Q: Desulfoferrodoxin from Eubacteriales offers a binder exposed strand backbone beside scattered greasy side chains, with polar loops and an acidic residue close by. How can one small protein satisfy all of these at once?
Target sequence: MNFYAVSPHSEVVTFLNNFGTPISSCGRRMRPLASGSGGGSPEVHVPILSINGNEVTVHVGTQPHPMLSVHYIQWIVLECANSRQCRFLVPGQEPKATFLLTDGDQVEAAYAYCNIHGFWASQR
Starting binder, 63 residues: DKEYVLFLIFNKFKIIKVKKGKREKFFLRDKNRVYAYYIDVDSKGEIRIDKTDATEEEFERDQ

Structure prediction before any mutation:
């Protein structure tokens, strides 16, 4: 799935029904976000997937990302073959989310968004 | 005509169905500011989002 924005800190949009068309916000073209384009270190930003049966835990970074009011992970999205799930996080929480899959679904990717450093995607 | 299902992610999420001929409107708060969002499909079949300042009274009325 592709996430679109006009800048690293603007509103983010994605298509749920796989139809794609050009999107603009206030007269500006929204572009696909690239993982890590907003800066920062992969070690604290790249989502890491841990799968145990139908339980998927996404940790933001191999080292835990800060969860401070001025610097935190705002959301985590899990992309699966048959579903899309989103968790919003607030300062003070751990930089992770746990998701449950229905039978026959499969994990494809995870995404995270830092309020300072923007969009990050897992590998595979 | 196509119907687009969008997932708008900012400080909260909204799932919005949009198609030609229907303009969607909603309000979001970001810190001390309220914004009105408008989403529609233009004459070329492309999705257009507009964002304007809004008042606390408008936000409260919409809740």
């Amino acid at each position: 799935m592709n996430f679109y924005a006009v800048s690293p800190h603007s509103e983010v949009v994605t298509f749920l029904n796989n139809f794609g068309t050009p999107i603009s916000s206030c007269g500006r073209r929204m572009r696909p976000l690239a993982s890590g384009s907003g800066g920062g270190s992969p070690e604290v930003h790249v989502p890491i997937l841990s799968i145990n049966g139908n339980e998927v835990t996404v940790h933001v970074g191999t080292q835990p990302h800060p969860m401070l009011s001025v610097h935190y992970i705002q959301w985590i999205v899990l992309e699966c073959a048959n579903s899309r799930q989103c968790r919003f996080l607030v300062p003070g929480q751990e930089p992770k989310a746990t998701f449950l899959l229905t039978d026959g679904d499969q994990v494809e990717a995870a995404y995270a968004y830092c309020n300072i450093h923007g969009f990050w995607a897992s590998q595979r | 005509d196509k119907e687009y299902v969008l997932f708008l992610i900012f400080n909260k999420f909204k799932i919005i169905k949009v198609k030609k001929g229907k303009r969607e409107k909603f309000f979001l708060r970001d810190k001390n500011r309220v914004y009105a969002y408008y989403i529609d499909v233009d004459s070329k079949g492309e999705i257009r989002i507009d964002k304007t300042d809004a008042t606390e009274e408008e936000f409260e009325r919409d809740q």

A: It has to pair backbone with backbone while placing side chains that suit each neighbor. In the starting design, binder strand 1 (residues 4 to 10) pairs with target Val12, Thr14 and Leu16, and binder strand 5 (around 45 to 51) pairs with target Pro22, Ser24 and Cys26. Binder Lys51 forms a salt bridge with target Glu11. The structures and the verdicts below are all computed; no affinity has been measured.

Q: Take N11P first. Binder Asn11 sits in the loop after strand 1 and only grazes target Phe88. What does proline do there?

A: Computed binding goes up, and this design becomes the current lead. Pro11 itself makes only slight contact, now with target Glu11. Next to it, binder Phe10 gains a backbone pairing with target Val12. Proline restricts the backbone, so it may steady this turn, though that is an inference.

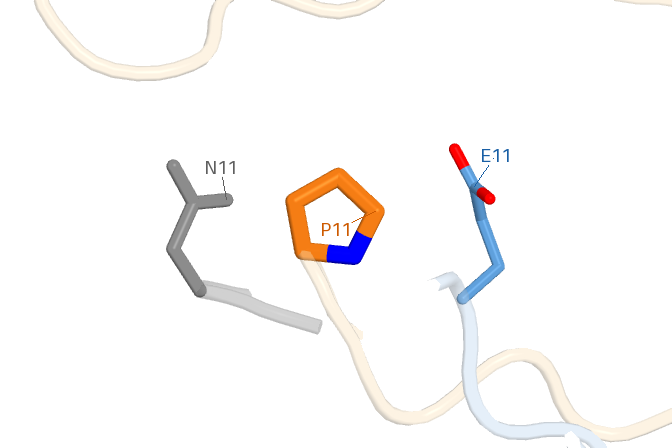
Close-up of N11P, with the old side chain in gray, the new one in orange and target Glu11 in blue. These views use one predicted model apiece and draw its polar contacts as dashes; the discussion ignores those that don't recur across predictions.

Q: The next design changes two strand 5 residues, I47V + I49T. Binder Ile47 touches target Phe15, Thr21 and Ile23, and binder Ile49 touches Ile23. Both also pair through their backbones. What follows?

A: The design scores far below the current lead, which stays in place. Val47 keeps Phe15 and Ile23 but loses Thr21. Thr49 gives up its greasy contact, and its side chain hydrogen-bonds to the backbone of target Ser24 instead. Both substitutions trim greasy surface, a plausible cause, but this design cannot say which one matters more.

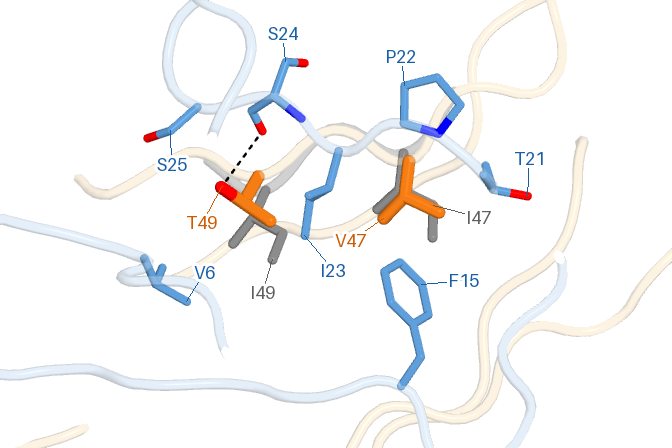
Close-up of I47V and I49T, with target Val6, Phe15, Thr21, Pro22, Ile23, Ser24 and Ser25.

Q: Now I47Y + D50A. Ile47 has the contacts just described, while binder Asp50 lightly meets target Cys26. How does this pair fare?

A: Computed binding goes down by a large margin, so the lead is unchanged. Tyr47 retains every contact listed for Ile47, and Ala50 still brushes Cys26. The losses lie elsewhere: binder Tyr4 leaves target Phe15 and Gly20, and the backbone of binder Val5 drops its hydrogen bond to target Asn17. The contacts don't explain why, and the two substitutions can't be separated.

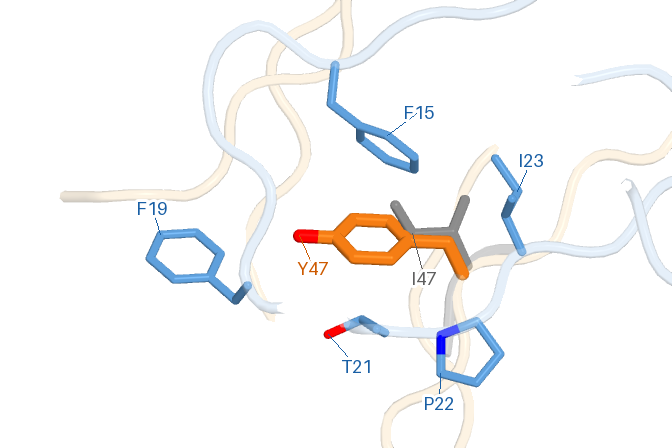
Close-up of I47Y, with target Phe15, Phe19, Thr21, Pro22 and Ile23.

Q: I15R moves to strand 2, where binder Ile15 rests against target Leu16. What happens when that residue becomes arginine?

A: It scores below the current lead, which is kept. Arg15 finds no steady partner on the target. Tyr4 gains a hydrogen bond to target Thr21 but leaves Phe15 and Gly20. A charged side chain is probably a poor replacement for a greasy one beside a leucine.

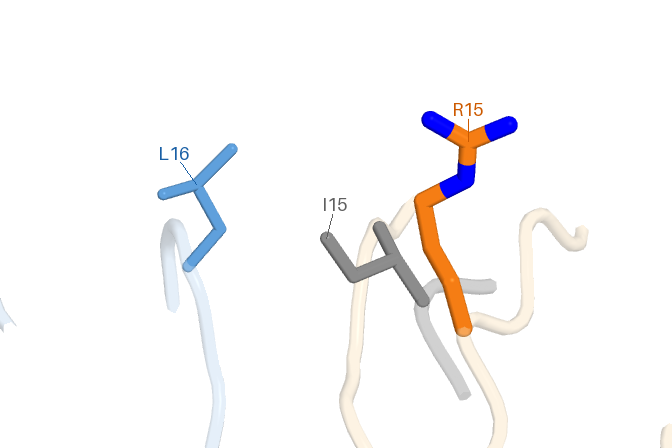
Close-up of I15R, with target Leu16.

Q: Y4N + L8F alters two strand 1 residues. Binder Tyr4 lies against target Phe15, Phe19, Gly20 and Thr21, and binder Leu8 lies against target Glu11. What is the result?

A: Far below the lead, so nothing is carried forward. Asn4 keeps only Phe15 from that set as a packing partner, though it hydrogen-bonds to Thr21. Phe8 holds Glu11 and adds target Val13. Backbone hydrogen bonds from binder Val5 to Asn17 and from binder Gly45 to Thr21 disappear. The smaller residue at position 4 may contribute, but the blame can't be divided here.

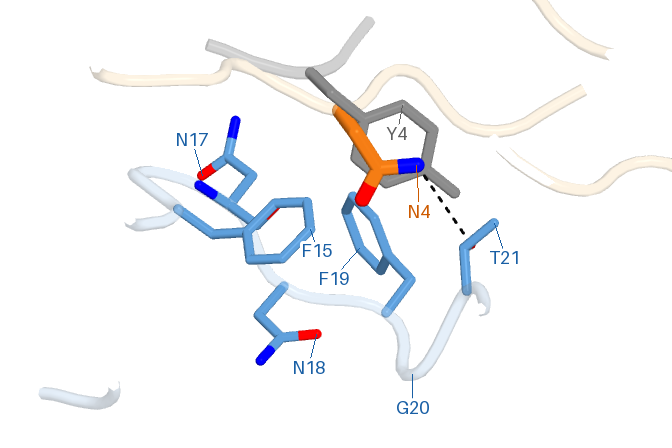
Close-up of Y4N, with target Phe15, Asn17, Asn18, Phe19, Gly20 and Thr21.

Q: Then consider Y4Q, position 4 alone, starting from the same four tyrosine contacts. What does glutamine give?

A: Computed binding goes down, and the tyrosine stays. Gln4 still meets target Phe19 and hydrogen-bonds to Thr21, but it loses Phe15 and Gly20. Val5 also loses its contacts with Asn17. The likely reason is that one polar bond doesn't repay the loss of an aromatic ring.

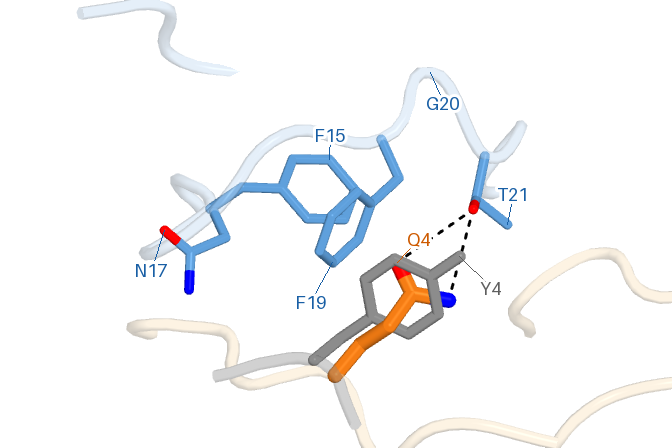
Close-up of Y4Q, with target Phe15, Asn17, Phe19, Gly20 and Thr21.

Q: F7W enlarges a strand 1 aromatic. Binder Phe7 touches target Thr14, Leu16 and Cys86, and its backbone pairs with Thr14. Does the extra size register?

A: Computed binding holds about level, so the current lead keeps Phe7. Trp7 preserves the pairing and all three contacts while adding target Met1, Val77, Arg84 and Gln85. The larger ring evidently fits in the model, yet its wider reach brings no clear predicted gain.

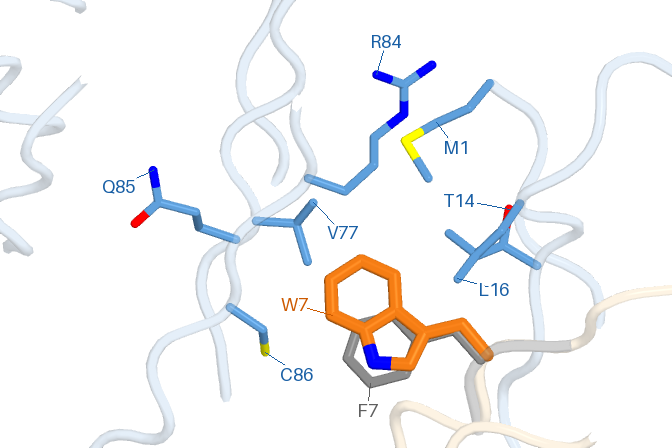
Close-up of F7W, with target Met1, Thr14, Leu16, Val77, Arg84, Gln85 and Cys86.

Q: I9L keeps a greasy side chain in strand 1 but changes its branching. Binder Ile9 sits against target Phe3 and Trp75 and pairs with Val12. What does leucine change?

A: It scores above the current lead and replaces it. Leu9 keeps those contacts, adds target Thr14 and Phe88, and gains a backbone hydrogen bond to Trp75. Tyr4 shifts from Phe15 and Phe19 toward Asn18. Since the two side chains are equal in size, leucine's different shape probably suits this greasy pocket better.

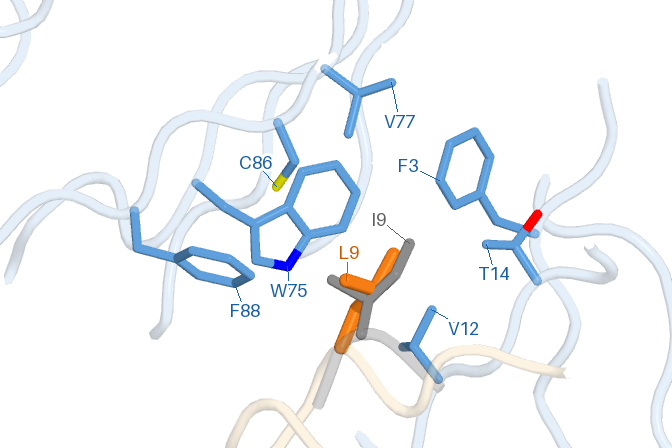
Close-up of I9L, with target Phe3, Val12, Thr14, Trp75, Val77, Cys86 and Phe88.

Q: F10P puts a proline at the end of strand 1. Binder Phe10 contacts target Ser10, Val12, Gln74 and Tyr113, and its backbone pairs with Val12. What comes of it?

A: Computed binding goes down sharply, and the lead stands. Pro10 meets target Trp75 and Phe88 instead, and the pairing with Val12 is gone. Proline has no backbone N–H to offer and no aromatic ring, so either lack could account for the drop.

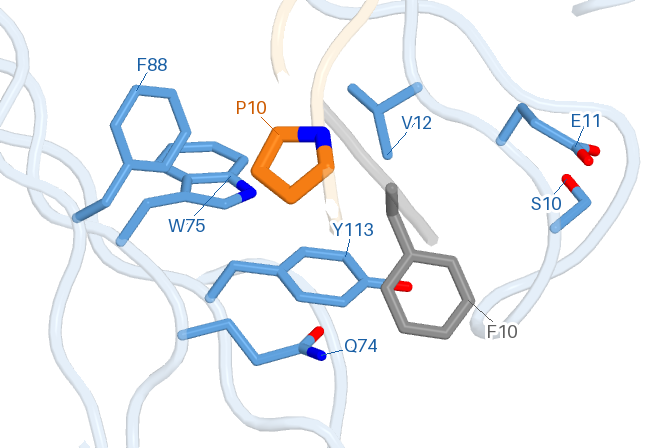
Close-up of F10P, with target Ser10, Glu11, Val12, Gln74, Trp75, Phe88 and Tyr113.

Q: F7W + I47L brings tryptophan back, now with a strand 5 change. In the current lead, Phe7 touches target Leu16 and pairs with Thr14, while Ile47 touches Phe15, Thr21 and Ile23 and pairs with Pro22 and Ser24. How does the combination do?

A: It scores above the lead and takes its place. Trp7 reaches target Thr14, Leu16, Arg84, Gln85 and Cys86. Leu47 reproduces all of Ile47's contacts, and neighboring Ile49 gains target Met30. Tryptophan alone made no clear difference in an earlier background, so the gain may come from leucine, from the pair, or from the changed surroundings.

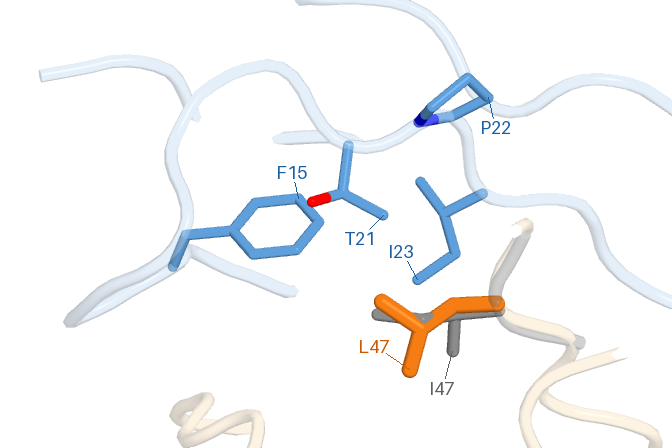
Close-up of I47L, with target Phe15, Thr21, Pro22 and Ile23.

Q: I49T now stands by itself. Binder Ile49 touches target Ile23 and Met30, and its backbone bonds to Ser24 and Ser25. What does threonine do?

A: The design lands far below the lead, which remains. Thr49 gains side-chain hydrogen bonding to the Ser24 backbone and a bond to Ser25, but it loses both greasy contacts. Binder Asp50 also lets go of Cys26. Here threonine is isolated, and its smaller, more polar side chain seems unable to replace isoleucine.

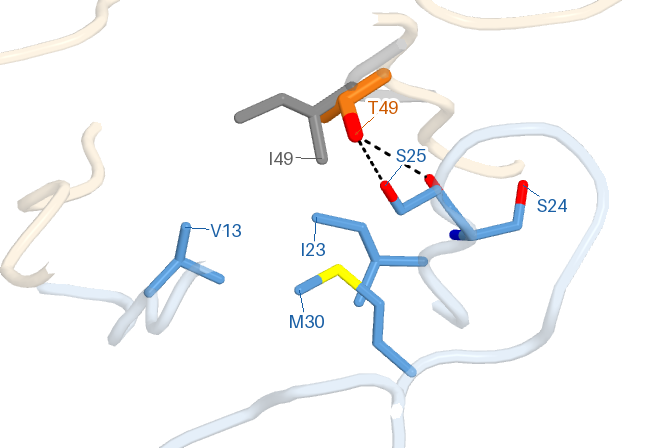
Close-up of I49T, with target Val13, Ile23, Ser24, Ser25 and Met30.

Q: L9F places an aromatic where binder Leu9 meets target Phe3 and Trp75, pairs with Val12 and makes a backbone hydrogen bond to Trp75. What is predicted?

A: A large fall in computed binding; leucine is retained. Phe9 touches more of the target, namely Phe3, Val12, Trp75, Val77 and Phe88, but the backbone bond to Trp75 is lost. Phe10 also loses its pairing with Val12. The ring may simply be too bulky here.

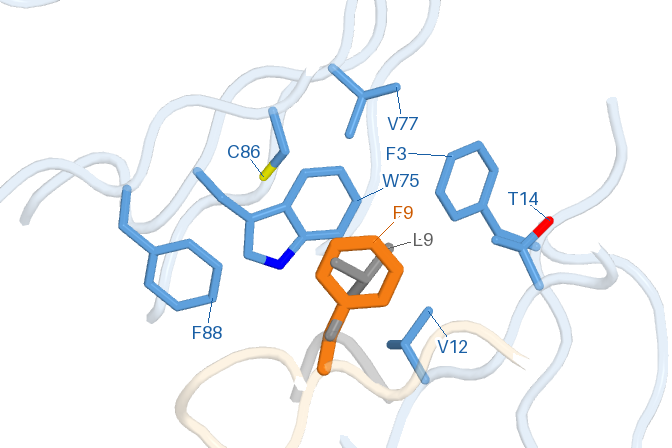
Close-up of L9F, with target Phe3, Val12, Thr14, Trp75, Val77, Cys86 and Phe88.

Q: L9H + P11E changes the same Leu9 together with binder Pro11, which rests against target Glu11. How does that design compare?

A: Far below the current lead, which does not move. His9 contacts target Phe3, Val12, Val13 and Trp75 and hydrogen-bonds to Thr14. The binder's new glutamate only skims target Phe88. A more polar ring in a greasy pocket and an added acid near target Glu11 are both plausible faults, but they arrive together.

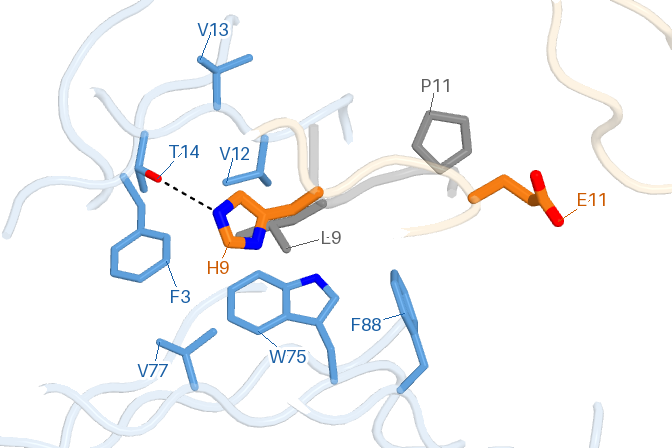
Close-up of L9H and P11E, with target Phe3, Val12, Val13, Thr14, Trp75, Val77 and Phe88.

Q: L8E changes binder Leu8, whose partner is target Glu11. What does glutamate do in its place?

A: Computed binding drops a long way, and Leu8 remains. Glu8 sits against target Val13 rather than Glu11, and Phe10 loses its pairing with Val12. Like charges repel, so an acid facing target Glu11 is a likely part of the problem.

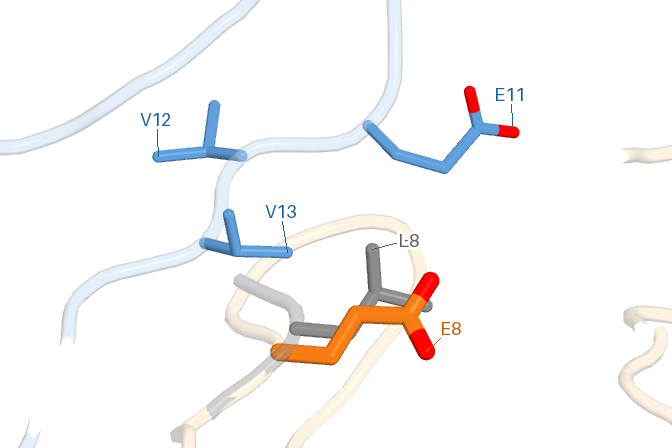
Close-up of L8E, with target Glu11, Val12 and Val13.

Q: F13W swaps one loop aromatic for a larger one. Binder Phe13 touches target Phe88. What is the effect?

A: It scores below the lead, so Phe13 stays. Trp13 still touches Phe88, but binder Leu6 loses target Val13 and binder Glu3 loses its backbone hydrogen bond to Asn18. The contact at position 13 itself doesn't explain the result.

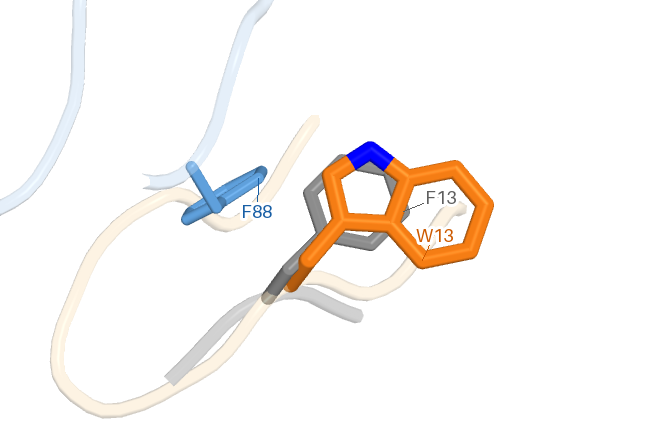
Close-up of F13W, with target Phe88.

Q: L8F returns to position 8, this time alone, with Leu8 again against target Glu11. Where does it come out?

A: Below the current lead, which is kept. Phe8 holds Glu11 and adds Val13, yet Leu6 loses Val13 and Ile49 loses Met30. The larger ring may crowd its neighbors, though the contacts can't settle that.

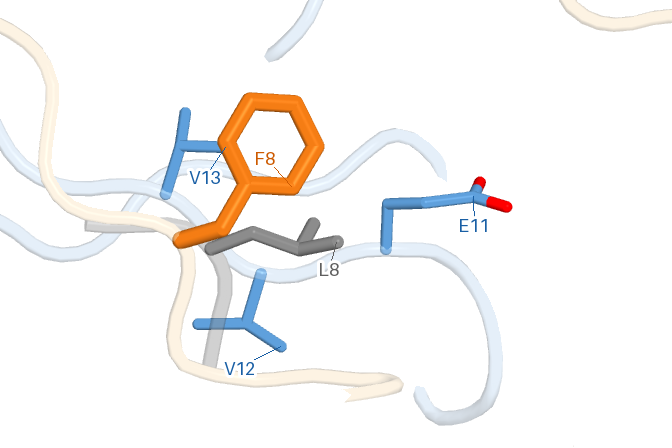
Close-up of L8F, with target Glu11, Val12 and Val13.

Q: Y4F + Y37V removes two tyrosines. Tyr4 touches target Asn18 and Thr21; binder Tyr37, in strand 4, contacts target Glu11 and hydrogen-bonds to it. What is the outcome?

A: Computed binding goes down, and both tyrosines stay. Phe4 keeps Thr21 but not Asn18, and Val37 has no steady partner. Binder Tyr35 picks up a hydrogen bond to Glu11, while Leu8 loses its contact there. Valine cannot make Tyr37's side-chain hydrogen bond, a probable cost, but the share due to each substitution is unknown.

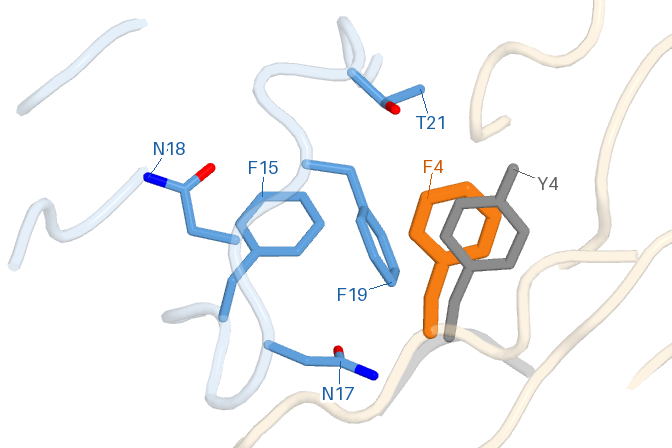
Close-up of Y4F, with target Phe15, Asn17, Asn18, Phe19 and Thr21.

Q: Which design is the overall best, and how does it compare with the start?

A: It is the F7W + I47L design, which also carries N11P and I9L. It scores far above the starting design.
Final binder: DKEYVLWLLFPKFKIIKVKKGKREKFFLRDKNRVYAYYIDVDSKGELRIDKTDATEEEFERDQ

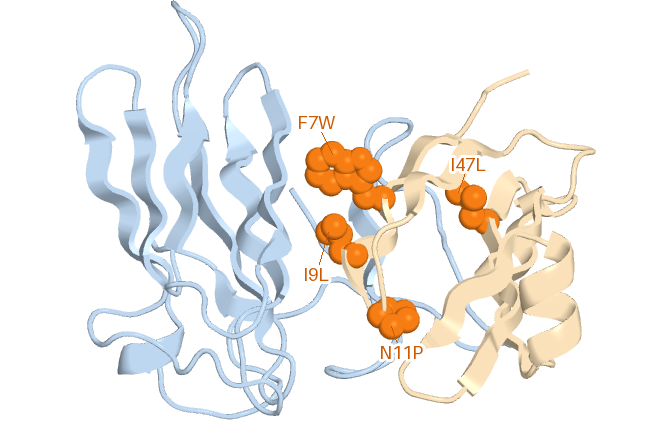
The whole final complex, with the target in pale blue, the binder in pale orange and the side chains that differ from the start as orange spheres.

Q: What, then, does this target want from a binder?

A: The predictions favor two pairing strands with greasy side chains of the right shape. In strand 1, position 9 favors leucine over isoleucine and does poorly with phenylalanine; histidine failed only alongside P11E. Position 8 favors leucine over phenylalanine, and especially over glutamate, near target Glu11. Position 7 accepts either large aromatic, with tryptophan present in the best design. Position 10 favors phenylalanine over proline, whereas proline suits position 11 better than asparagine.

Position 4 favors tyrosine over glutamine; asparagine and phenylalanine were tried only in pairs that scored lower. Phenylalanine is preferred to tryptophan at 13, and isoleucine to arginine at 15. In strand 5, position 49 needs a greasy isoleucine rather than threonine. Position 47 works with isoleucine or leucine, while valine and tyrosine appeared only in losing pairs. Tyr37 and Lys51 both engage target Glu11, but Tyr37 was changed only alongside Tyr4, and Lys51 was never tested.

What to avoid is polarity in place of greasy contact, acid near Glu11, and proline where the strand must pair. Extra contacts alone are no guarantee: several larger side chains touched more of the target without any predicted gain.